Target, a DUF2188 domain-containing protein from Neoroseomonas (possibly a single domain of it): MPDGSASPPLYWTRDAHGWIAPCGEEGQGEARVLGYSNGWAWIVDMLPGTDEAVITAGRAHASLDEAKRLAEQQVAAWPVPIDGARQL

Starting binder, an 89-residue minibinder: QEFENFFKSEPIYVLASMASNPSDKKFYSSIEIFVDILTDPKYSNEERLKLLEKEKKRLKKSDFDYAYFFIHIASLLIKKLENKIKKEQ

The two are predicted to dock like this:
């Protein structure tokens, strides 16, 4: 059984609006988590700055850690959206 | 056409989330504004750019709790569309 159901952690750092992590094989992608009064939102952009960009976004209700895990799951599943994600 | 159908085939999870959680309703309905701009065939890519810039300006003036999140999404989509328009030339 591959350990692919447990997505590898990203390197999250704090910025002015929330948390950000590089993603993708060469770190060219970007994952973000932002906190709000009623939960968290996450966004993953695997090909930023290109005409092929696919922005995927969703919510997390339980915790900041859940939001980070969902973003990590989305990176691992890309280009397939995980449950509850919307692609743009 | 297949990309538009792909995006529309995802609404089942969005609709189910909206029915069970009112805060998700507001979040996902706000995403659908961008989806509509990007997928409505009546718009050219240049018109889509103008609509996204207008939405970004509206969000900057709003007190919407998610404003930063959606301003960021609009900015990413604007850059994507700018690159698409350049390739069309």
């Amino acid at each position: 059984m591959p350990d692919g159901s447990a997505s590898p952690p990203l390197y999250w750092t704090r910025d002015a609006h929330g948390w950000i992590a590089p993603c993708g094989e060469e770190g060219q992608g970007e994952a973000r988590v932002l906190g709000y009064s009623n939960g968290w939102a996450w966004i993953v952009d695997m090909l930023p700055g290109t005409d092929e960009a696919v922005i995927t976004a969703g919510r997390a209700h339980a915790s900041l850690d859940e939001a980070k895990r969902l973003a990590e799951q989305q990176v691992a599943a890309w280009p397939v959206p995980i449950d509850g994600a919307r692609q743009l | 056409q297949e990309f538009e159908n792909f995006f529309k085939s995802e609404p089942i999870y969005v609709l189910a989330s909206m029915a069970s959680n009112p805060s998700d309703k507001k979040f996902y309905s706000s995403i659908e504004i961008f989806v509509d701009i990007l997928t409505d065939p009546k718009y050219s890519n240049e018109e889509r750019l103008k609509l996204l810039e207008k939405e970004k300006k509206r969000l900057k003036k709003s007190d919407f709790d998610y404003a930063y999140f959606f301003i960021h999404i609009a900015s990413l989509l604007i850059k994507k569309l700018e690159n698409k328009i350049k390739k069309e030339q």

The site is a sheet of target strands carrying hydrophobic L34, A41, I43 and A57 and charged E30, R32, D45 and R59. Around it lie loop residues, including Y36, the G49–I55 stretch, R86 and L88. The binder meets this surface with helices 2 and 4.

All structures and outcomes here are computed, with the effect of each change inferred from a modelled interface rather than measured. Each round is compared with the parent sequence, the best design so far.

## Round 1

Binder E32 forms a salt bridge with target R86, Y66 packs on Y36 and hydrogen-bonds to R59, and K84 rests against D51. What do E32Y, Y66Q and K84Y do?

Result: A large predicted loss, with no reliable pose. Removing a charge pair and an aromatic contact may both matter, but their effects cannot be separated.

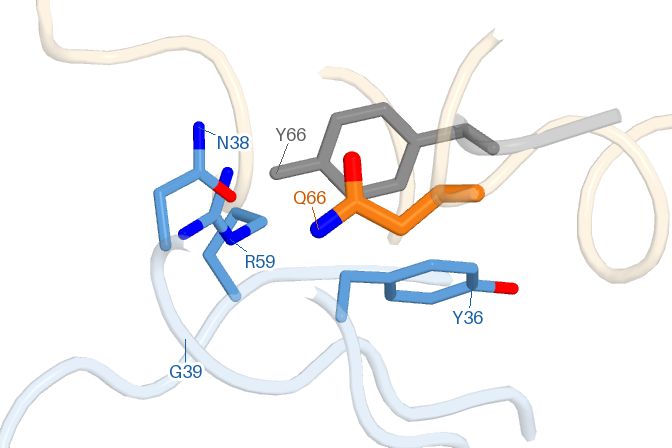
Y66Q overlaid on the parent pose near target Y36 and R59, with the old side chain gray, the new one orange and target residues blue. Here and below, any dashes link polar atoms that lie close in one sampled model; the text counts only contacts that most of the models share.

## Round 2

Binder D24 pairs with target R59 and hydrogen-bonds to H61, Y66 meets Y36 and R59, and K79 touches G49. How do D24S, Y66F and K79E fare?

Result: They are predicted to impair binding. S24 keeps the bond to H61, and F66 and E79 keep their packing, but both polar links to target R59 disappear. Leaving that arginine without these partners is a plausible cost.

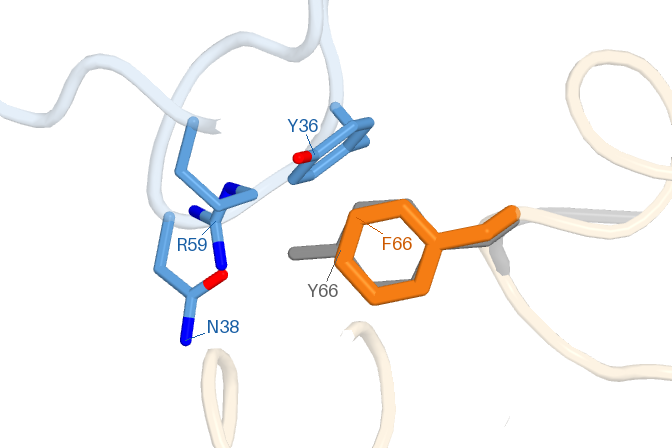
Y66F beside target Y36, N38 and R59.

## Round 3

Binder L76, in helix 4, lies against target D45 and I55. What happens with its isomer, in L76I?

Result: The predicted loss is large. I76 touches only I55, and binder V35, L38 and F69 each lose some packing, although K80 gains a salt bridge to target D45. Isoleucine branches closer to the backbone, which may fit this spot and the helix less well.

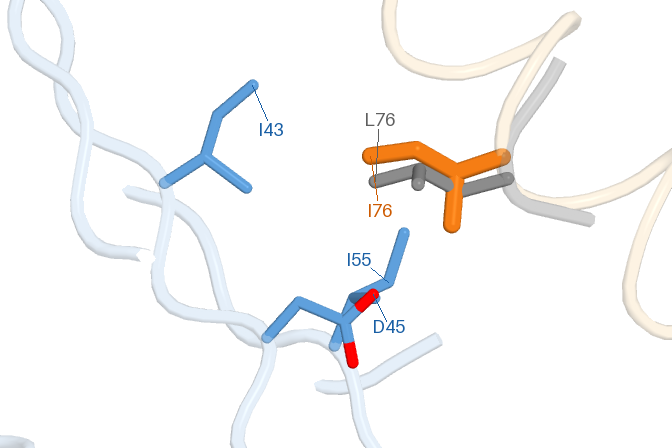
L76I among target I43, D45 and I55.

## Round 4

Binder P11 grazes target R86, V35 packs on R86 and L88, and K80 lies along D51 and A53, bonding to the A53 backbone. What follows from P11L, V35I and K80E?

Result: Binding is predicted to suffer greatly, and no trustworthy pose emerges. Glutamate near target D45 and D51 could be repelled, though the other substitutions may contribute.

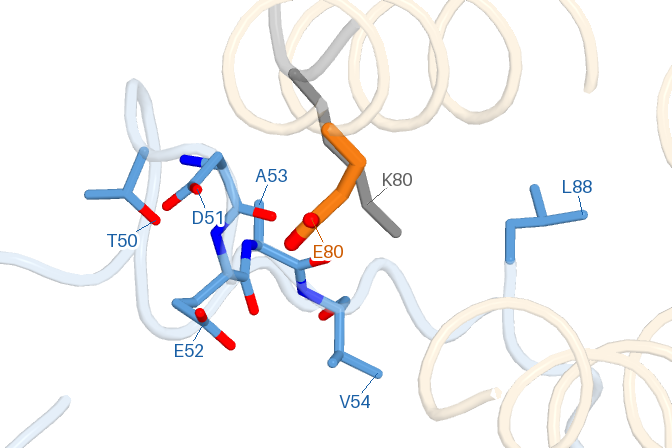
K80E overlaid on the parent pose, by target T50–V54.

## Round 5

Binder I73 sits against target I43 and L88. What does I73M bring?

Result: It is predicted to improve binding, and the variant becomes the parent sequence. M73 keeps the same partners. Binder L76 now reaches target I43, Y13 touches D83, and K80 pairs with D45, while V35, L38 and D65 give up some contacts.

A flexible, unbranched side chain may let helix 4 settle better onto the sheet. The K80 salt bridge is unlikely to be the whole explanation, since it also forms in rounds 2 and 3.

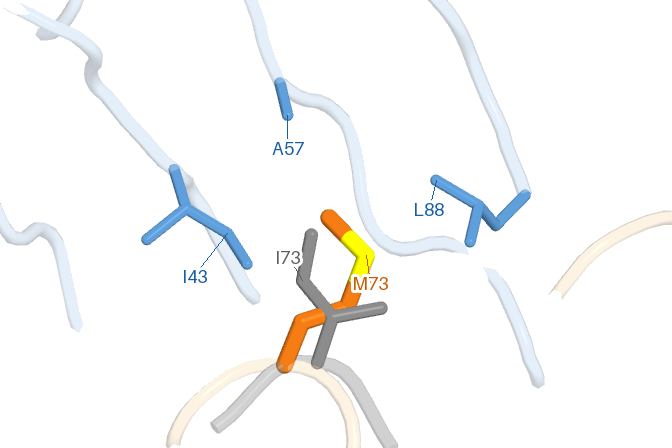
I73M near target I43, A57 and L88.

## Round 6

Binder S9 brushes target P81, and S30 has no lasting contact. K80 now pairs with D45 and bonds to the L47 and E52 backbone. What about S9A, S30N and K80L?

Result: A large loss is predicted, without a dependable pose. Leucine can make none of the lysine's polar bonds, so K80L is the likeliest cause.

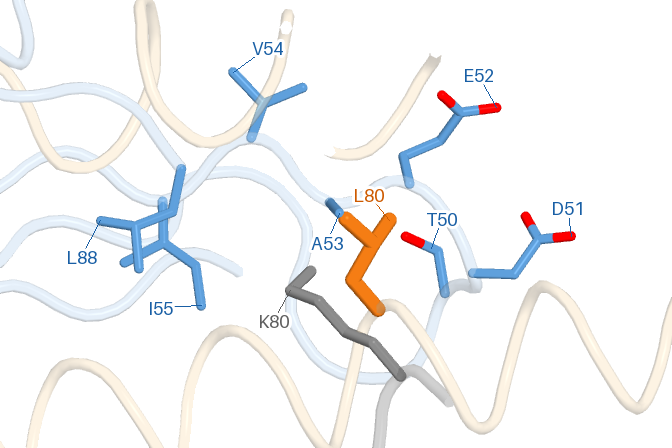
K80L overlaid on the parent pose, by target T50–I55.

## Round 7

Binder F27 packs on target Y36, A41, G58 and R59, F70 leans on Y36, and N83 bonds to the G49 backbone. How does the interface respond to F27Y, F70Y and N83S?

Result: The trio is predicted to impair binding severely, leaving the pose uncertain. The added hydroxyls may lack room or partners, and serine may fall short of the target loop.

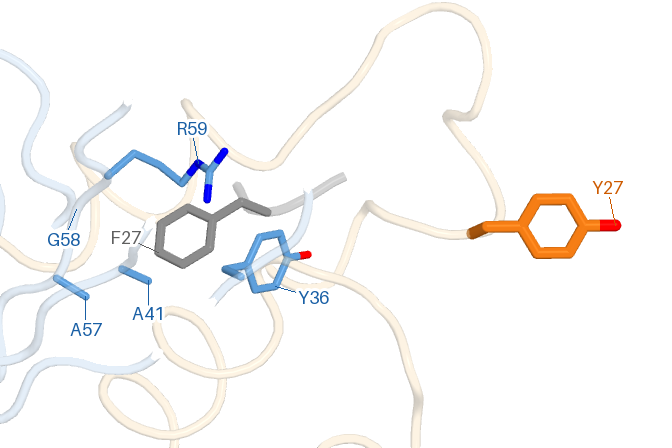
F27Y overlaid on the parent pose, among target Y36, A41, G58 and R59.

## Round 8

Binder K80 links target D45 with the backbone of the neighbouring loop. What does K80Q do alone?

Result: A predicted loss. Q80 packs on target D51 and A53 and bonds to the A53 backbone, but the salt bridge is gone, and binder L76 leaves target I43. Neutral glutamine seems only a partial substitute for a long, positively charged side chain.

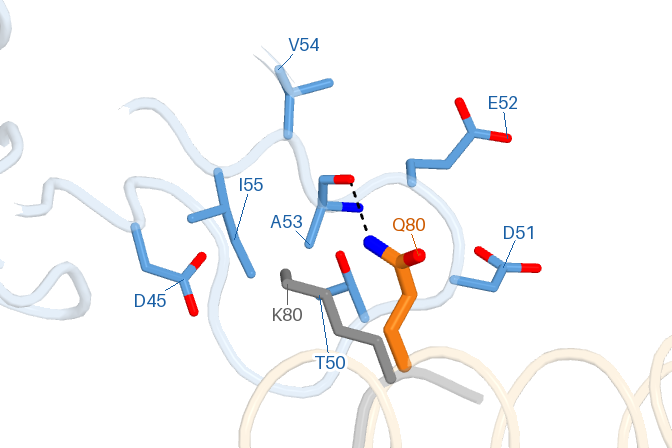
K80Q near target D45, D51 and A53.

## Round 9

Binder E10 and P22 make no stable target contact, while N83 bonds to the target's G49 backbone and touches D51. What comes of E10Q, P22S and N83H?

Result: A predicted gain, and all three substitutions pass into the parent sequence. H83 trades the hydrogen bond for packing on target T50 and D51, and binder K80 also packs on T50. The ring may cover this loop better. Q10 and S22 stay clear of the target, but could help indirectly through charge or helix shape.

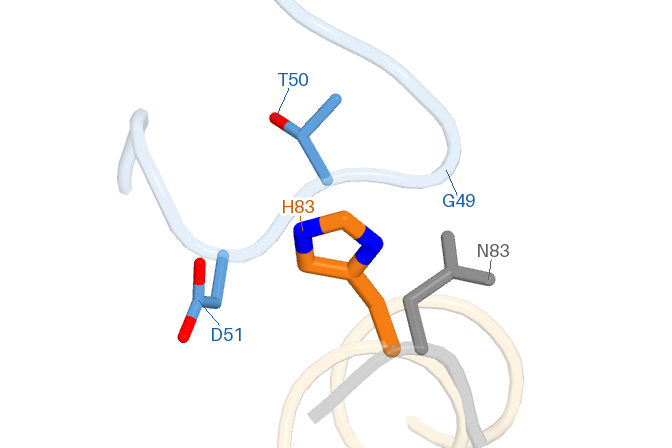
N83H against target G49, T50 and D51.

## Round 10

Binder H72 hydrogen-bonds to target E30 and R32, L76 packs on I43 and I55, and K80 holds D45 and the loop backbone. What is the effect of H72Q, L76I and K80Q?

Result: The predicted loss is large, and no credible pose is found. L76I and K80Q were each unfavorable alone, so this round says little about H72Q.

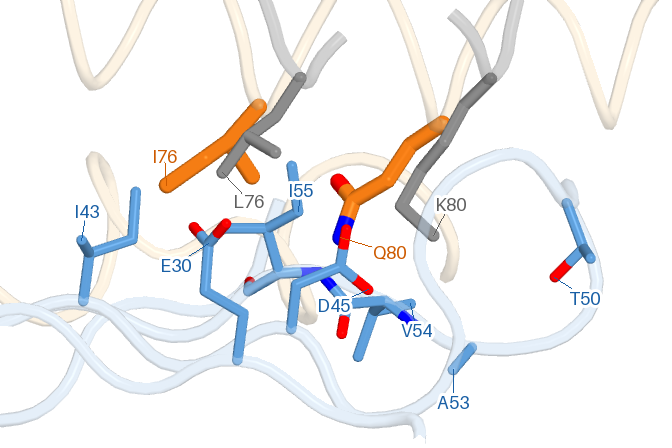
K80Q and L76I overlaid on the parent pose, near target I43, D45 and I55.

## Round 11

With binder H72 bridging target E30 and R32, what does H72Q do by itself?

Result: It is predicted to impair binding. Q72 only skims R32, and binder S23, F27 and Y66 lose contacts with target Y36 or S37. Glutamine can hydrogen-bond too, so the rigid ring's geometry is probably what suits this charged pair.

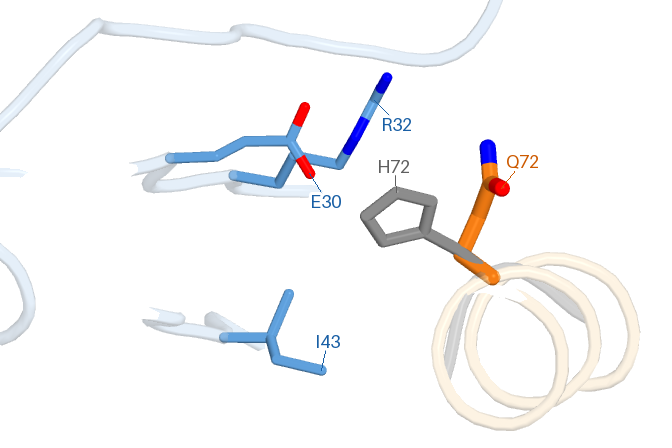
H72Q beside target E30, R32 and I43.

## Round 12

Binder S17 has no regular target partner, Y68 packs on H17 and L34, and K80 pairs with D45. Where do S17R, Y68D and K80Q lead?

Result: To a large predicted loss and an unresolved pose. Beyond the cost already seen for K80Q, aspartate would replace an aromatic ring with a charge beside hydrophobic target L34.

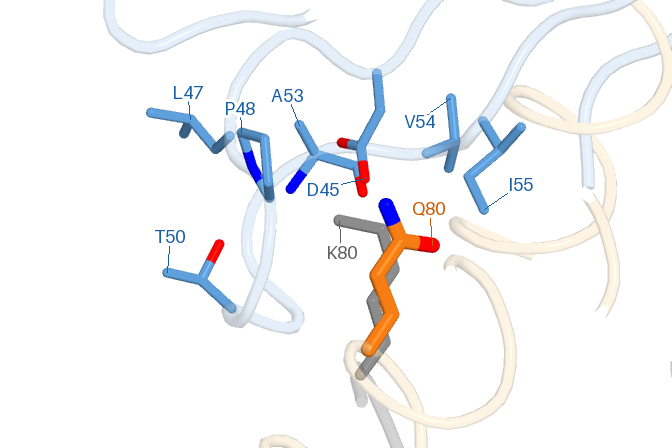
K80Q overlaid on the parent pose, near target D45, L47 and T50.

## Round 13

Binder F69 spans target L34, A41, W42, I43 and A57, with Y68 on H17 and L34 and K80 at D45. How do Y68S, F69L and K80H compare?

Result: They are predicted to impair binding heavily, with no convincing pose. Smaller side chains probably leave the hydrophobic centre underfilled, and histidine lacks lysine's reach and dependable charge.

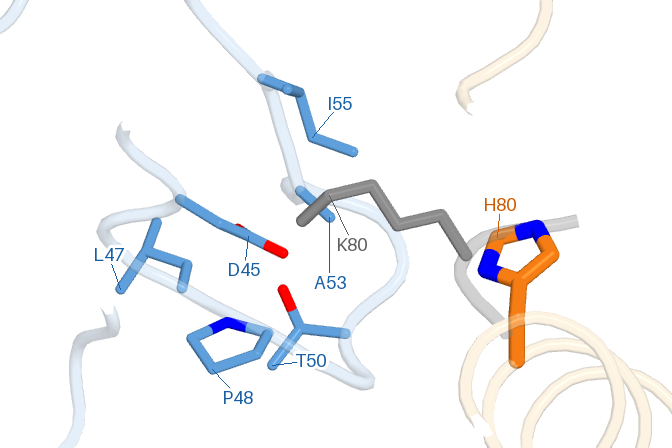
K80H near target D45, L47 and A53.

## Round 14

Binder Y66 rests on target Y36 and S37, K80 binds D45 and the loop, and K84 just reaches D51. What changes with Y66S, K80T and K84T?

Result: The pose becomes indeterminate and the predicted loss is large. Each replacement is shorter, and two positive charges vanish beside an acidic patch, either of which could contribute.

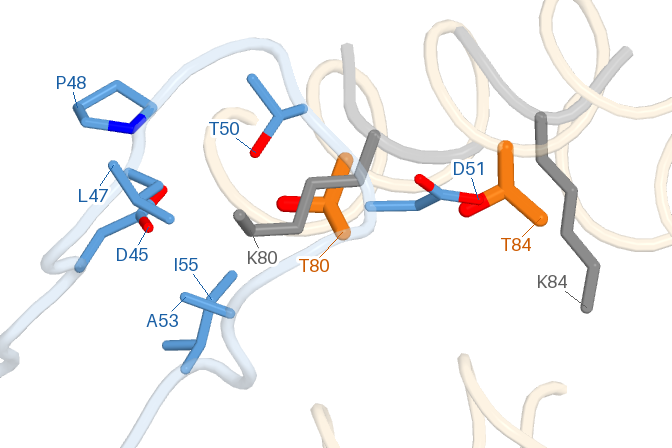
K80T and K84T overlaid on the parent pose, near target D45 and D51.

## Round 15

In binder helix 2, F27 packs between target Y36 and R59, E32 pairs with R86, and F34 lightly touches L88. What do F27M, E32Y and F34W produce?

Result: A large predicted loss, with no settled pose. Losing the flat ring or the salt bridge could be responsible, and tryptophan may crowd the binder's own fold.

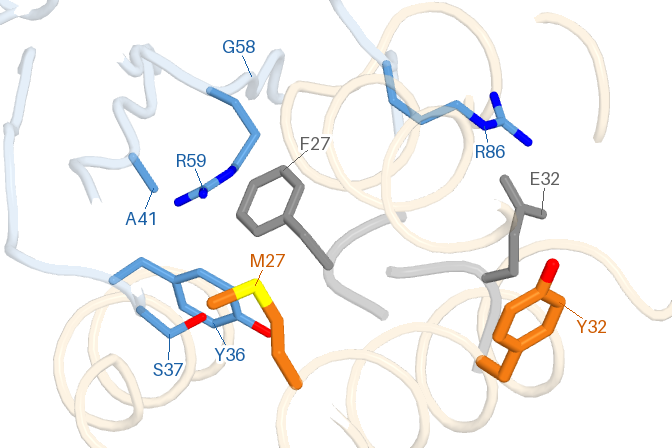
F27M and E32Y overlaid on the parent pose, near target Y36, R59 and R86.

## Round 16

Binder S23 hydrogen-bonds to target S37 and R59, Y68 covers H17 and L34, and K80 engages D45 and the loop. How do S23Y, Y68W and K80N turn out?

Result: Binding is predicted to weaken sharply. Y23 packs on target N38 without the serine's bonds, W68 retains only H17, and N80 merely touches A53. New contacts from binder H83 to target G49 apparently cannot compensate.

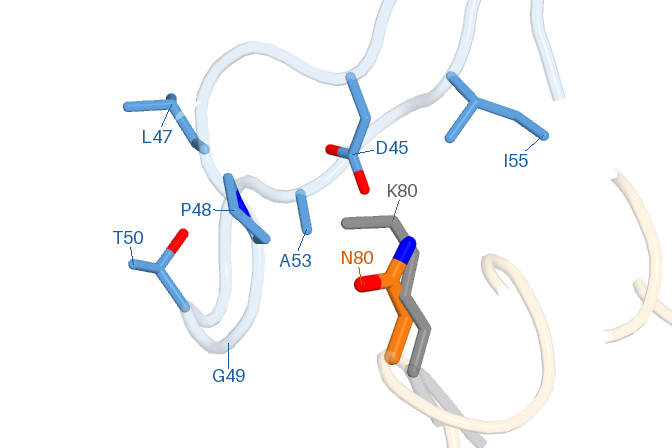
K80N near target D45, G49 and A53.

## Round 17

Binder F27 and F70 both meet target Y36, F27 also covers A41, G58 and R59, and L77 packs on I55 and L88. What about F27H, F70L and L77F?

Result: The set is predicted to impair binding greatly, and its pose is unreliable. Histidine may be too polar, leucine too small or phenylalanine too bulky for their respective places.

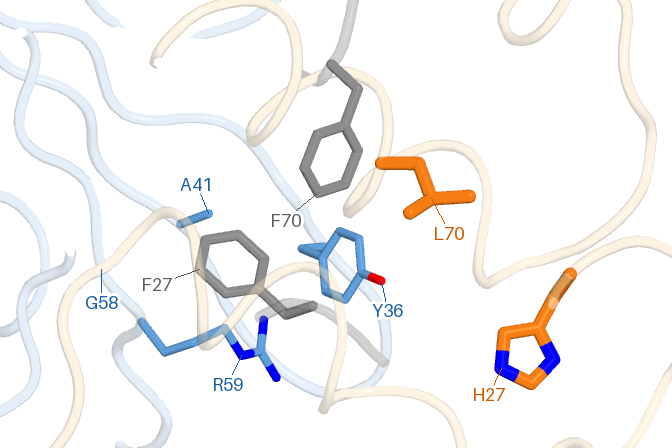
F27H and F70L overlaid on the parent pose, near target Y36, A41 and R59.

## Round 18

Binder V35 packs on target R86 and L88, H72 bonds to E30 and R32, and K80 pairs with D45. What results from V35E, H72A and K80N?

Result: A large predicted loss, with a shifted pose. E35 loses steady contact, A72 only grazes the sheet, and N80 bonds to the target's G49 backbone instead. Binder P11 gains packing on target R86–L88, but S23 and D24 release R59. Removing several anchors probably lets the binder slide.

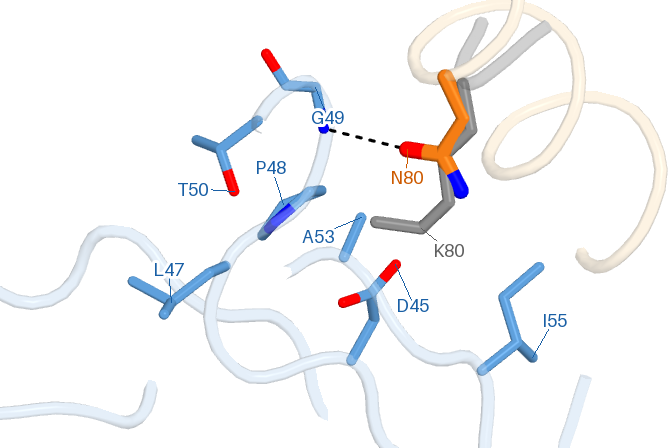
K80N beside target D45, G49 and T50.

## What the target wants

The best design comes from round 9 and carries E10Q, P22S, I73M and N83H: QEFENFFKSQPIYVLASMASNSSDKKFYSSIEIFVDILTDPKYSNEERLKLLEKEKKRLKKSDFDYAYFFIHMASLLIKKLEHKIKKEQ

Its modelled interface is confident, and its predicted gain over the start is large.

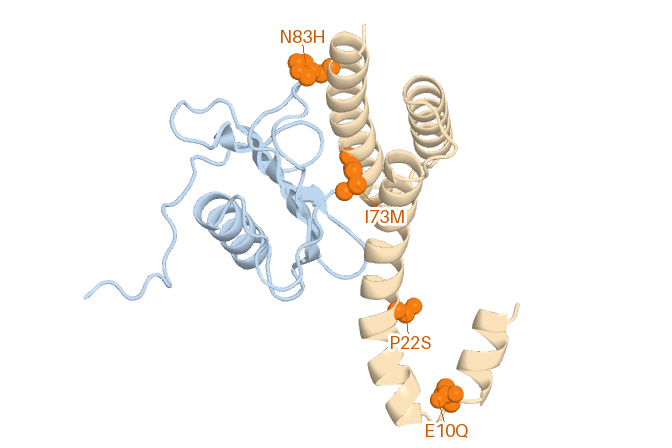
The final complex, target pale blue and binder pale orange, with side chains that differ from the start as orange spheres.

The predictions favor a hydrophobic face on binder helix 4, with F69 over the target's sheet, methionine rather than isoleucine at 73, and leucine rather than isoleucine at 76. Polar anchors flank it: histidine at 72 for target E30 and R32, and lysine at 80 for D45 and the loop backbone. Single substitutions support the choices at 72, 73, 76 and 80. Histidine at 83 suits target T50 and D51 in the model, though its benefit is not isolated.

Elsewhere the evidence comes from contacts and combined substitutions. It favors aromatic binder residues at 27, 66 and 70 around target Y36 and at 68 by L34, and aliphatic ones at 31, 35 and 77 against L88. Small polar S23 and acidic D24 serve target R59, while acidic E32 serves R86.

The predictions argue against branching near the backbone at binder 73 and 76, shrinking the aromatic residues, or stripping the target's arginines of their partners. Above all they favor keeping binder K80, since every variant that replaces it is predicted to bind less well.